Mutating a nanobody against a DUF1566 domain-containing protein

The target is a DUF1566 domain-containing protein from Betaproteobacteria: MQQIQLPPLVEGEIYVGVIGDKNGDFHHVILLPGDNDAATWQAQVEWAKSIGGDLPTRVEQAMLWANHRDQFQKRAYWSNTSDDDPDYAGWAWCQTFAYGDQTYDEQYSEFRARAVRRLSI

The starting nanobody, numbered sequentially along its chain, is: EVQVVESGGGLVQPGGSLRLSCAASGFTFPFSDYPVGWYRQAPGNQHERVAIIIGRSYTEYPDSVKGRFTISRDNAKNTGYLQMNSLKSEDTAVYYCATTVRSWGGKITRYWGQGTQVTVSS

Predicted structure:
């Protein structure tokens, strides 16, 4: 079994794993320290950027639920995934870390956030 | 087509309780797949969400009703519920049940009921 070389991590970071996308590109996912209090989707996007990261994708949230749920409160957390269709602009996806359910809600709703950073392979 | 119908509103004295029901139908997937929210609107105000249930049993409430209102669902009966305890005059409003459905084309649509009046008065 061939093992992917892990990237260097700084204190407080947690290695999450590798995700391959539908284009055949791969990236490491690294969970950043910090767990931000409930805020709107846009505020959480800006917060995640301010600490050098991004909100997780839905795929990354599923991996976080499966393997790292102990790093989250049993609350809903915003993802970076929003609509790219103008008919439902103003919605975004979130995941509860109580049971791992994913759903969508209006972007003005207030949910928690944690951030990830990504390194292309 | 997805439909939701509220019932259970009425007149109650301060400190009293009411249980609202939200009967749902027309889903392509099991009812448990859809988030259910309860909203209220007093005259001259915008809608305020007072409860949401996501998936099996994840719930959230605003501070104004936390500890007094409880949302639940019976997925076998396609019905959501809002138990309202320790009611106050400021809880007087029309209460709406809503669920949000993502179509095969990705469009998100919120389906509202007709509303049920709750009046808290001496």
């Amino acid at each position: 079994m061939q093992q992917i070389q892990l990237p260097p991590l700084v204190e407080g970071e947690i290695y999450v794993g590798v995700i391959g996308d539908k284009n055949g590109d791969f990236h490491h996912v690294i969970l950043l320290p910090g767990d931000n209090d409930a805020a709107t989707w846009q505020a959480q996007v800006e917060w995640a950027k301010s600490i050098g990261g991004d909100l997780p994708t839905r795929v990354e949230q599923a991996m976080l639920w499966a393997n790292h749920r102990d790093q989250f409160q049993k609350r809903a957390y915003w993802s970076n995934t929003s609509d790219d269709d103008p008919d439902y602009a103003g919605w975004a996806w979130c995941q509860t870390f109580a049971y791992g359910d994913q759903t969508y809600d209006e972007q003005y709703s207030e949910f928690r956030a944690r951030a990830v950073r990504r390194l292309s392979i | 087509e997805v439909q939701v119908v509220e019932s259970g509103g009425g007149l109650v004295q301060p400190g009293g309780s009411l249980r609202l029901s939200c009967a749902a139908s027309g889903f392509t997937f099991p009812f448990s797949d859809y988030p259910v929210g309860w909203y209220r609107q007093a005259p001259g105000n915008q809608h305020e969400r007072v409860a949401i249930i996501i998936g099996r049993s994840y719930t959230e409430y605003p501070d104004s009703v936390k500890g007094r209102f409880t949302i639940s669902r019976d997925n076998a009966k396609n019905t959501g519920y809002l138990q309202m305890n320790s009611l106050k005059s400021e809880d007087t409003a029309v209460y709406y049940c809503a669920t949000t459905v993502r179509s095969w084309g990705g469009k998100i649509t919120r389906y509202w009921g007709q509303g049920t009046q709750v009046t808290v008065s001496s």

All structures and outcomes here are computed predictions about the interface, and none has been checked by experiment.

1. What happens when the nanobody takes Arg56Val in CDR2 and Arg110Tyr in CDR3? The result is a large predicted loss, so the starting design stays. Binder Arg56 only grazes target Tyr99 and Asp101, whereas binder Arg110 forms salt bridges with target Asp105 and Glu106. Tyrosine brings no positive charge to that acidic patch, which may explain the loss, but the variant cannot be placed reliably enough to read its contacts.

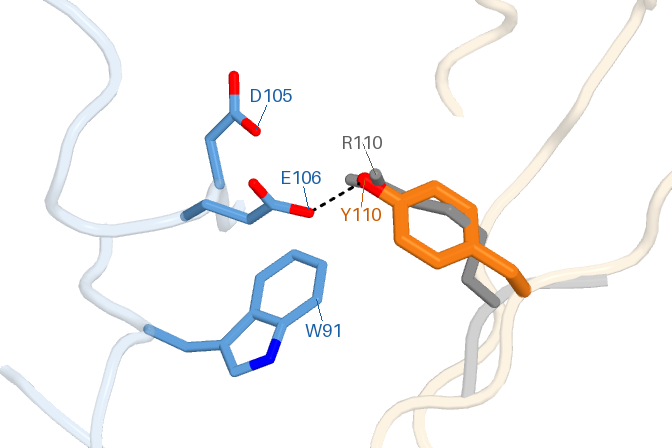
Binder mutation Arg110Tyr, with the old side chain in gray, the new one in orange, and target Trp91, Asp105 and Glu106 in blue. In every panel, a dashed line is a polar contact in that particular model; the description keeps to bonds found in a majority of the models.

2. How does Arg110Tyr fare alongside Tyr58Met in CDR2? Computed binding goes down sharply from the starting design, and no dependable pose emerges. Binder Tyr58 lies against target Arg75, Ala76, Thr96 and Ala98 and hydrogen-bonds to the backbone of Ala76. Methionine has neither the flat ring nor the hydroxyl, so the variant may weaken the grip of CDR2 as well as that of CDR3.

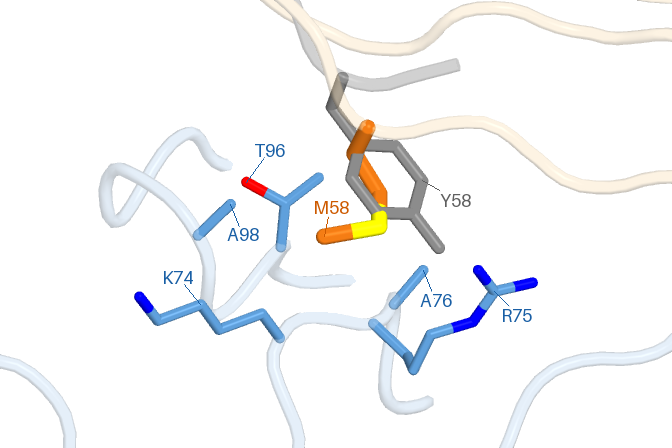
Binder mutation Tyr58Met beside target Arg75, Ala76, Thr96 and Ala98.

3. What about Ser57Thr with Tyr58Arg, both in CDR2? This pair is expected to reduce affinity greatly, and its placement is uncertain. Binder Ser57 only brushes target Tyr99, which makes the missing Tyr58 ring the likelier cause. An arginine there would also bring positive charge close to target Arg75.

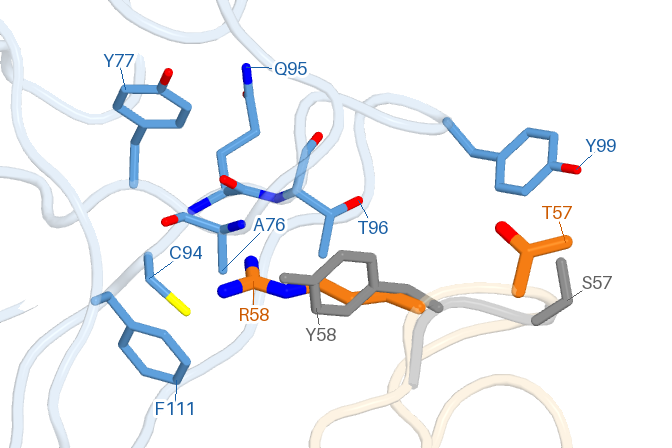
Binder mutations Tyr58Arg and Ser57Thr, laid onto the earlier design's pose, with target Ala76, Thr96, Tyr99 and Phe111.

4. Does the prediction move with Tyr58Asn and, in CDR3, Thr100Ser? It does, to a large predicted loss with no trustworthy pose. Binder Thr100 rests on target Trp91 and Tyr104 and makes a backbone hydrogen bond to the latter. Serine lacks threonine's methyl group and asparagine is much shorter than tyrosine, so both mutations plausibly remove packing surface.

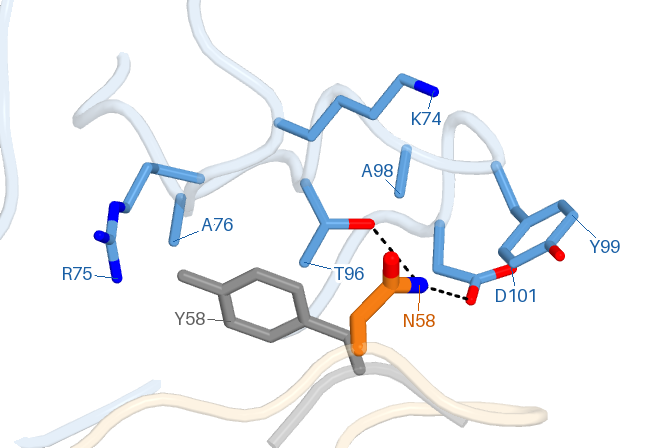
Binder mutation Tyr58Asn among target Arg75, Ala76, Thr96, Ala98 and Tyr99.

5. What do Ile108Pro and Arg110Phe do in CDR3? Computed binding falls far below that of the starting design, and the new contacts cannot be assigned. Binder Ile108 originally sits against the rings of target Trp91 and Tyr104, a natural setting for a branched hydrophobic side chain. Proline could distort the loop there, while phenylalanine cannot replace the salt bridges of binder Arg110.

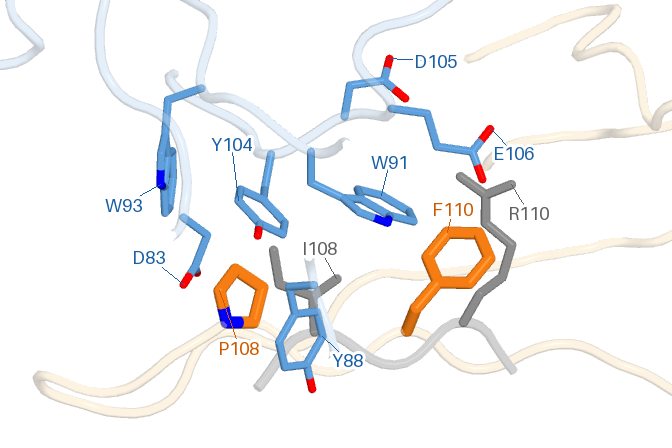
Binder mutations Ile108Pro and Arg110Phe near target Trp91, Tyr104, Asp105 and Glu106.

6. And if the same positions take small polar residues, through Ile108Asn and Arg110Ser? This too is a large predicted loss, without a settled pose. Asparagine is probably a poor partner for the target's aromatic surface, and serine is short and uncharged where arginine reaches the acidic patch. Either mutation, or both, could be responsible.

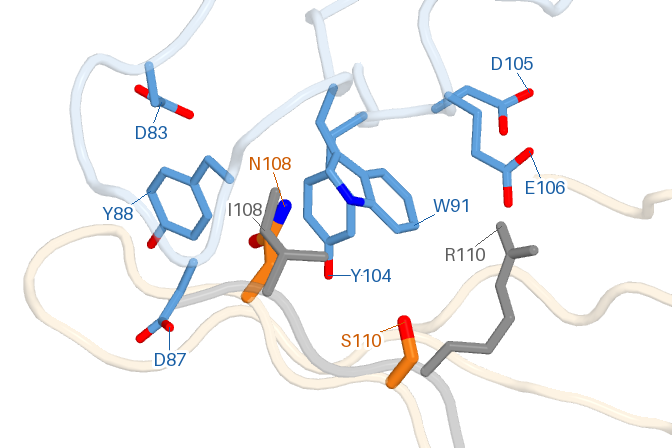
Binder mutations Ile108Asn and Arg110Ser with target Tyr88, Trp91, Tyr104, Asp105 and Glu106.

7. How does the nanobody respond to Tyr58Phe together with Lys107Gly in CDR3? Affinity is expected to drop steeply, and the binding mode is unresolved. Phenylalanine keeps the ring of binder Tyr58 but gives up its hydrogen-bonding hydroxyl. Glycine removes the binder Lys107 side chain that leans on target Tyr88 and may loosen the loop, so the hydroxyl alone cannot be blamed.

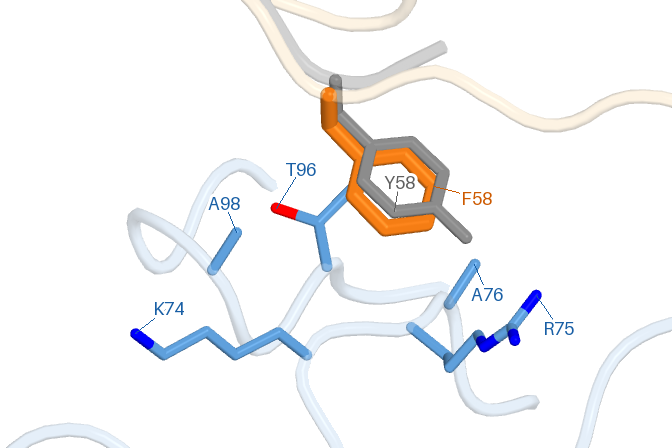
Binder mutation Tyr58Phe next to target Lys74, Arg75, Ala76, Thr96 and Ala98.

8. What comes of Pro35Asn in CDR1 and Ile54Phe in CDR2? The pair gives a predicted gain and becomes the best design so far. Binder Pro35 hardly meets target Thr103, but Asn35 hydrogen-bonds to it. Binder Ile54 contacts target Thr96 and Thr103, while the larger Phe54 covers target Thr103, Asp105 and Phe111. The new polar contact and the broader ring may both contribute, and both mutations are carried forward.

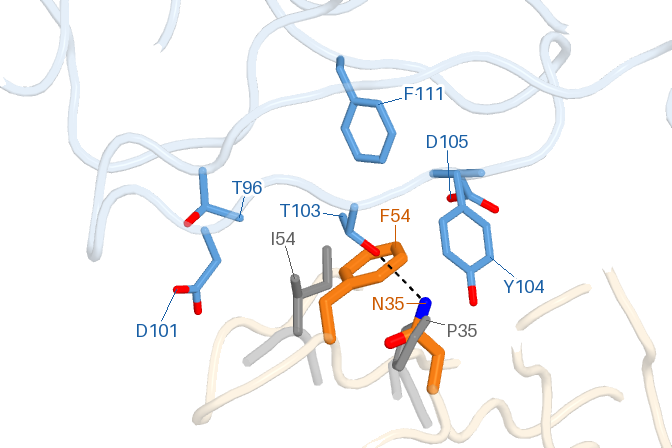
Binder mutations Ile54Phe and Pro35Asn with target Thr96, Thr103, Asp105 and Phe111.

9. On this new background, what is the effect of Gly106Tyr and Arg110Leu in CDR3? Computed binding goes down a long way. Binder Gly106 skims target Tyr88, and Tyr106 finds no lasting partner. Binder Leu110 keeps the arginine's packing against target Trp91 but loses its salt bridge to Glu106. The pose also shifts: binder Phe54 trades target Asp105 and Phe111 for Thr96, and binder Arg102 loses its salt bridge to target Asp83. A new backbone hydrogen bond from binder Arg56 to target Asp101 apparently cannot compensate.

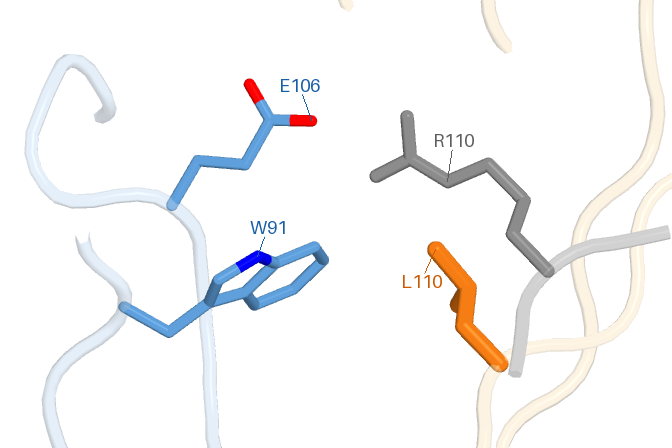
Binder mutation Arg110Leu beside target Trp91 and Glu106.

10. Where do Phe54Ser and Ser57Leu in CDR2 lead? They lead to a large predicted loss, with no reliable model of the complex. Serine is too small to cover target Thr103, Asp105 and Phe111 as binder Phe54 does. That seems the likelier cause, since binder Ser57 has only a glancing contact with target Tyr99, although a bulky leucine could also disturb the loop.

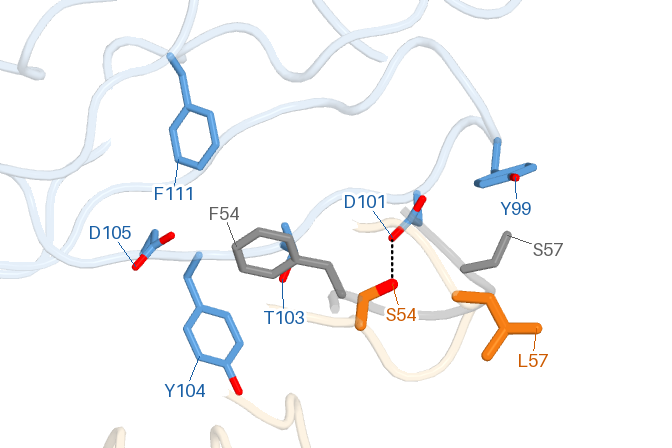
Binder mutations Phe54Ser and Ser57Leu near target Tyr99, Thr103, Asp105 and Phe111.

11. What if Arg56Leu and Lys107Val exchange positive charges for hydrophobic groups? The exchange is expected to reduce affinity. In the best design so far, binder Lys107 lies along target Tyr88 and makes a backbone hydrogen bond to it, while binder Arg56 is marginal. Neither replacement holds a steady contact, which suggests that valine is too short to stand in for lysine's long carbon chain.

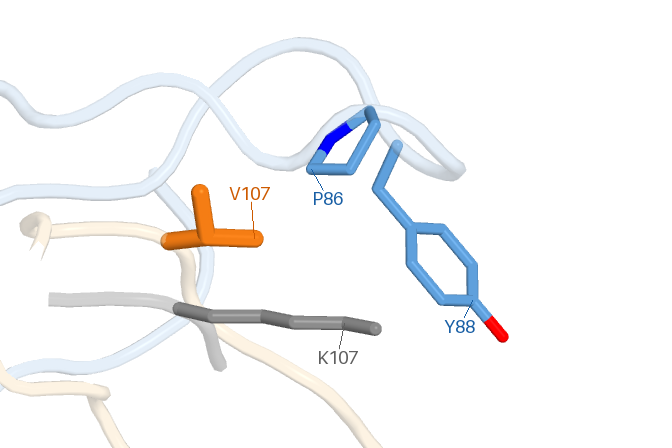
Binder mutation Lys107Val with target Pro86 and Tyr88.

12. How do Gly106Arg and Ile108Glu, which add charges to CDR3, turn out? Computed binding goes down markedly. Binder Arg106 is as peripheral to target Tyr88 as the glycine it replaces. Binder Glu108 makes a backbone hydrogen bond to that tyrosine but abandons isoleucine's packing on target Trp91 and Tyr104. Binder Phe54, Thr100 and Arg102 also lose their respective contacts with target Asp105, Trp91 and Asp83, so a charge at this aromatic patch may unsettle the wider interface.

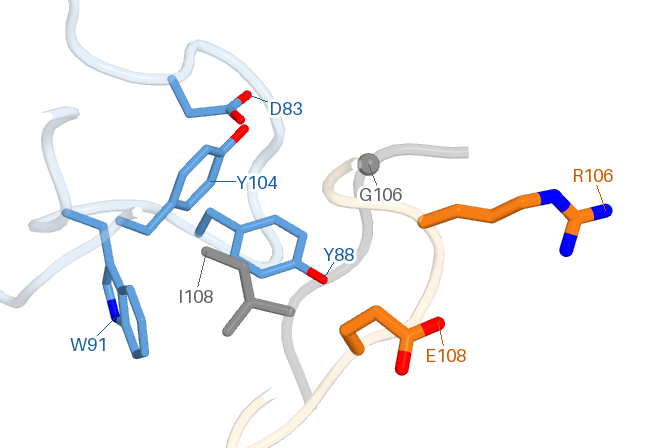
Binder mutations Ile108Glu and Gly106Arg among target Asp83, Tyr88, Trp91 and Tyr104.

13. What follows from Glu60Ile in CDR2 and Val101Met in CDR3? The outcome is a predicted loss. Binder position 60 still rests on target Phe111, and binder position 101 still scarcely reaches target Tyr104, so the local contacts do not explain it. The visible cost lies elsewhere, as binder Lys107 stops packing against target Tyr88.

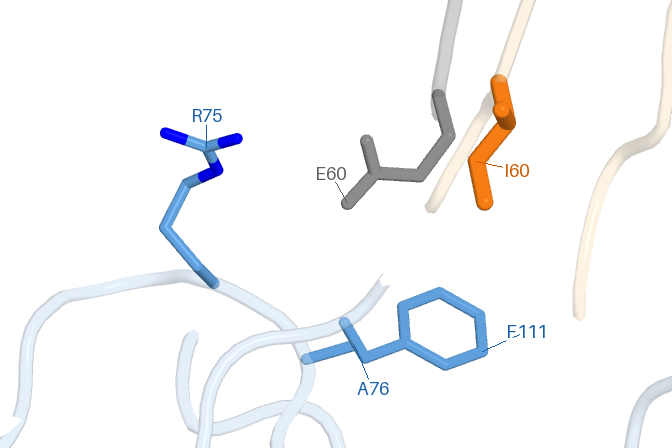
Binder mutation Glu60Ile beside target Arg75, Ala76 and Phe111.

14. Which way do Arg56Ile and Ser57Gly move the prediction? Computed binding goes up, and this variant is now the best design so far. Binder Ile56 settles against target Tyr99 and Asp101, which the arginine only grazes, while Gly57 stays peripheral and may help the loop adjust. Binder Tyr39 gains a hydrogen bond to target Glu106, and binder Phe54 moves from target Asp105 and Phe111 to Cys94 and Thr96. Neither mutation can be credited alone.

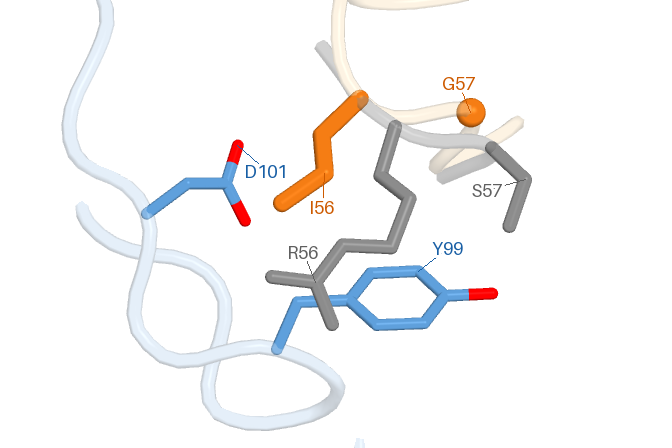
Binder mutations Arg56Ile and Ser57Gly with target Tyr99 and Asp101.

15. What happens when Glu60Val and Arg110Leu are added? They are expected to reduce affinity substantially. In the best design so far, binder Glu60 forms a salt bridge with target Arg75, and binder Arg110 forms one with target Glu106 while lying against Trp91. Binder Val60 keeps only the packing on target Phe111, and Leu110 has no stable partner. The lost charge pairing probably outweighs a new contact between binder Ile108 and target Tyr88.

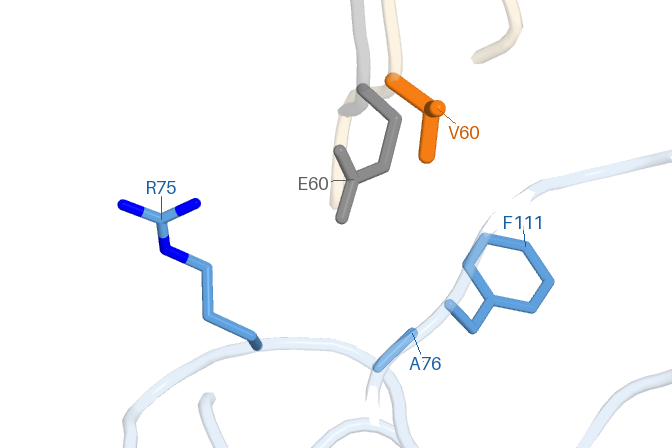
Binder mutation Glu60Val near target Arg75, Ala76 and Phe111.

16. How does Asn35Tyr combine with Arg110Lys? The combination is a predicted loss. Binder Tyr35 exchanges the hydrogen bond to target Thr103 for one to Asp105 and lies against target Tyr104. Binder Lys110 preserves the salt bridge to target Glu106 but not arginine's packing on Trp91 and Glu106, and binder Tyr39 loses its hydrogen bond. Arginine's flat end group may offer more than charge, though the tyrosine's bulk could also be at fault.

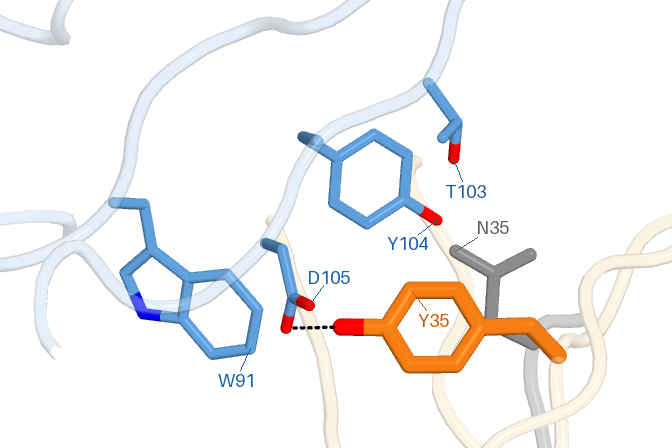
Binder mutation Asn35Tyr among target Trp91, Thr103, Tyr104 and Asp105.

17. What do Asn35Ile and Ile56Gly bring? They are expected to enhance affinity, and both are kept. Binder Ile35 gives up the hydrogen bond to target Thr103 and nestles against Tyr104, a plausible match of hydrophobic side chain and aromatic ring. Binder Gly56 largely lets go of target Tyr99 and Asp101. Binder Phe54 returns to target Asp105 from Cys94 and Thr96, and binder Tyr39 loses its hydrogen bond to target Glu106. With so much surrendered, the contacts do not fully explain the gain.

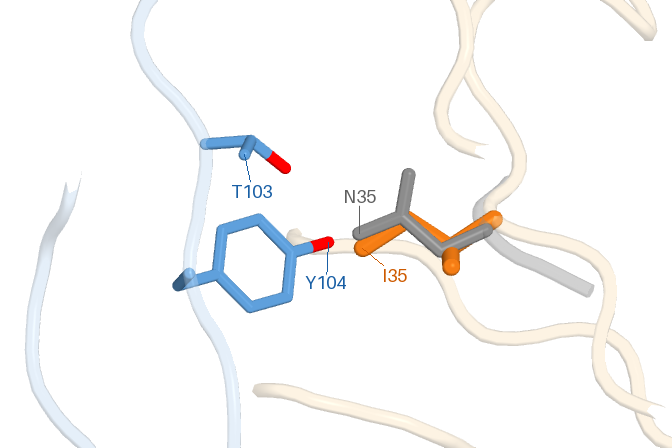
Binder mutation Asn35Ile beside target Thr103 and Tyr104.

Variant 17 is the best overall. It differs from the start by Pro35Ile, Ile54Phe, Arg56Gly and Ser57Gly, which together give a large predicted gain and a confidently modelled interface.

Its sequence is: EVQVVESGGGLVQPGGSLRLSCAASGFTFPFSDYIVGWYRQAPGNQHERVAIIFGGGYTEYPDSVKGRFTISRDNAKNTGYLQMNSLKSEDTAVYYCATTVRSWGGKITRYWGQGTQVTVSS

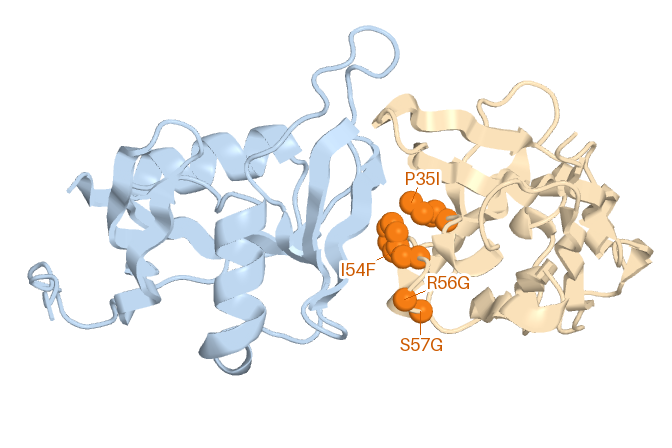
The final complex, with the target in pale blue, the binder in pale orange, and the side chains that differ from the start as orange spheres.

What does this target want from a binder? In CDR3, the predictions favor nonpolar packing on the target's aromatic residues, flanked by positive charges. Binder Thr100 and Ile108 cover the surface formed by target Trp91 and Tyr104, and binder Lys107 lies on target Tyr88. Binder Arg102 pairs with target Asp83 while resting on Trp93 and Tyr104, and binder Arg110 pairs with target Glu106 while resting on Trp91. From the framework, binder Arg49 adds a salt bridge to target Asp105.

In the other binder loops, the predictions favor tyrosine at 58 for its packing and its hydrogen bond to target Ala76, phenylalanine at 54 over target Thr103, glutamate at 60 near target Arg75 and Phe111, and isoleucine at 35 against target Tyr104. Binder positions 56 and 57 can be as small as glycine.

Because the mutations come in pairs, these single-position preferences are inferences. Still, every variant that replaces binder Tyr58, Glu60, Lys107, Ile108 or Arg110 is a predicted loss. The predictions therefore favor keeping those residues, and avoiding a small side chain at 54, polar groups or proline at 108, and hydrophobic substitutes for the charged contacts.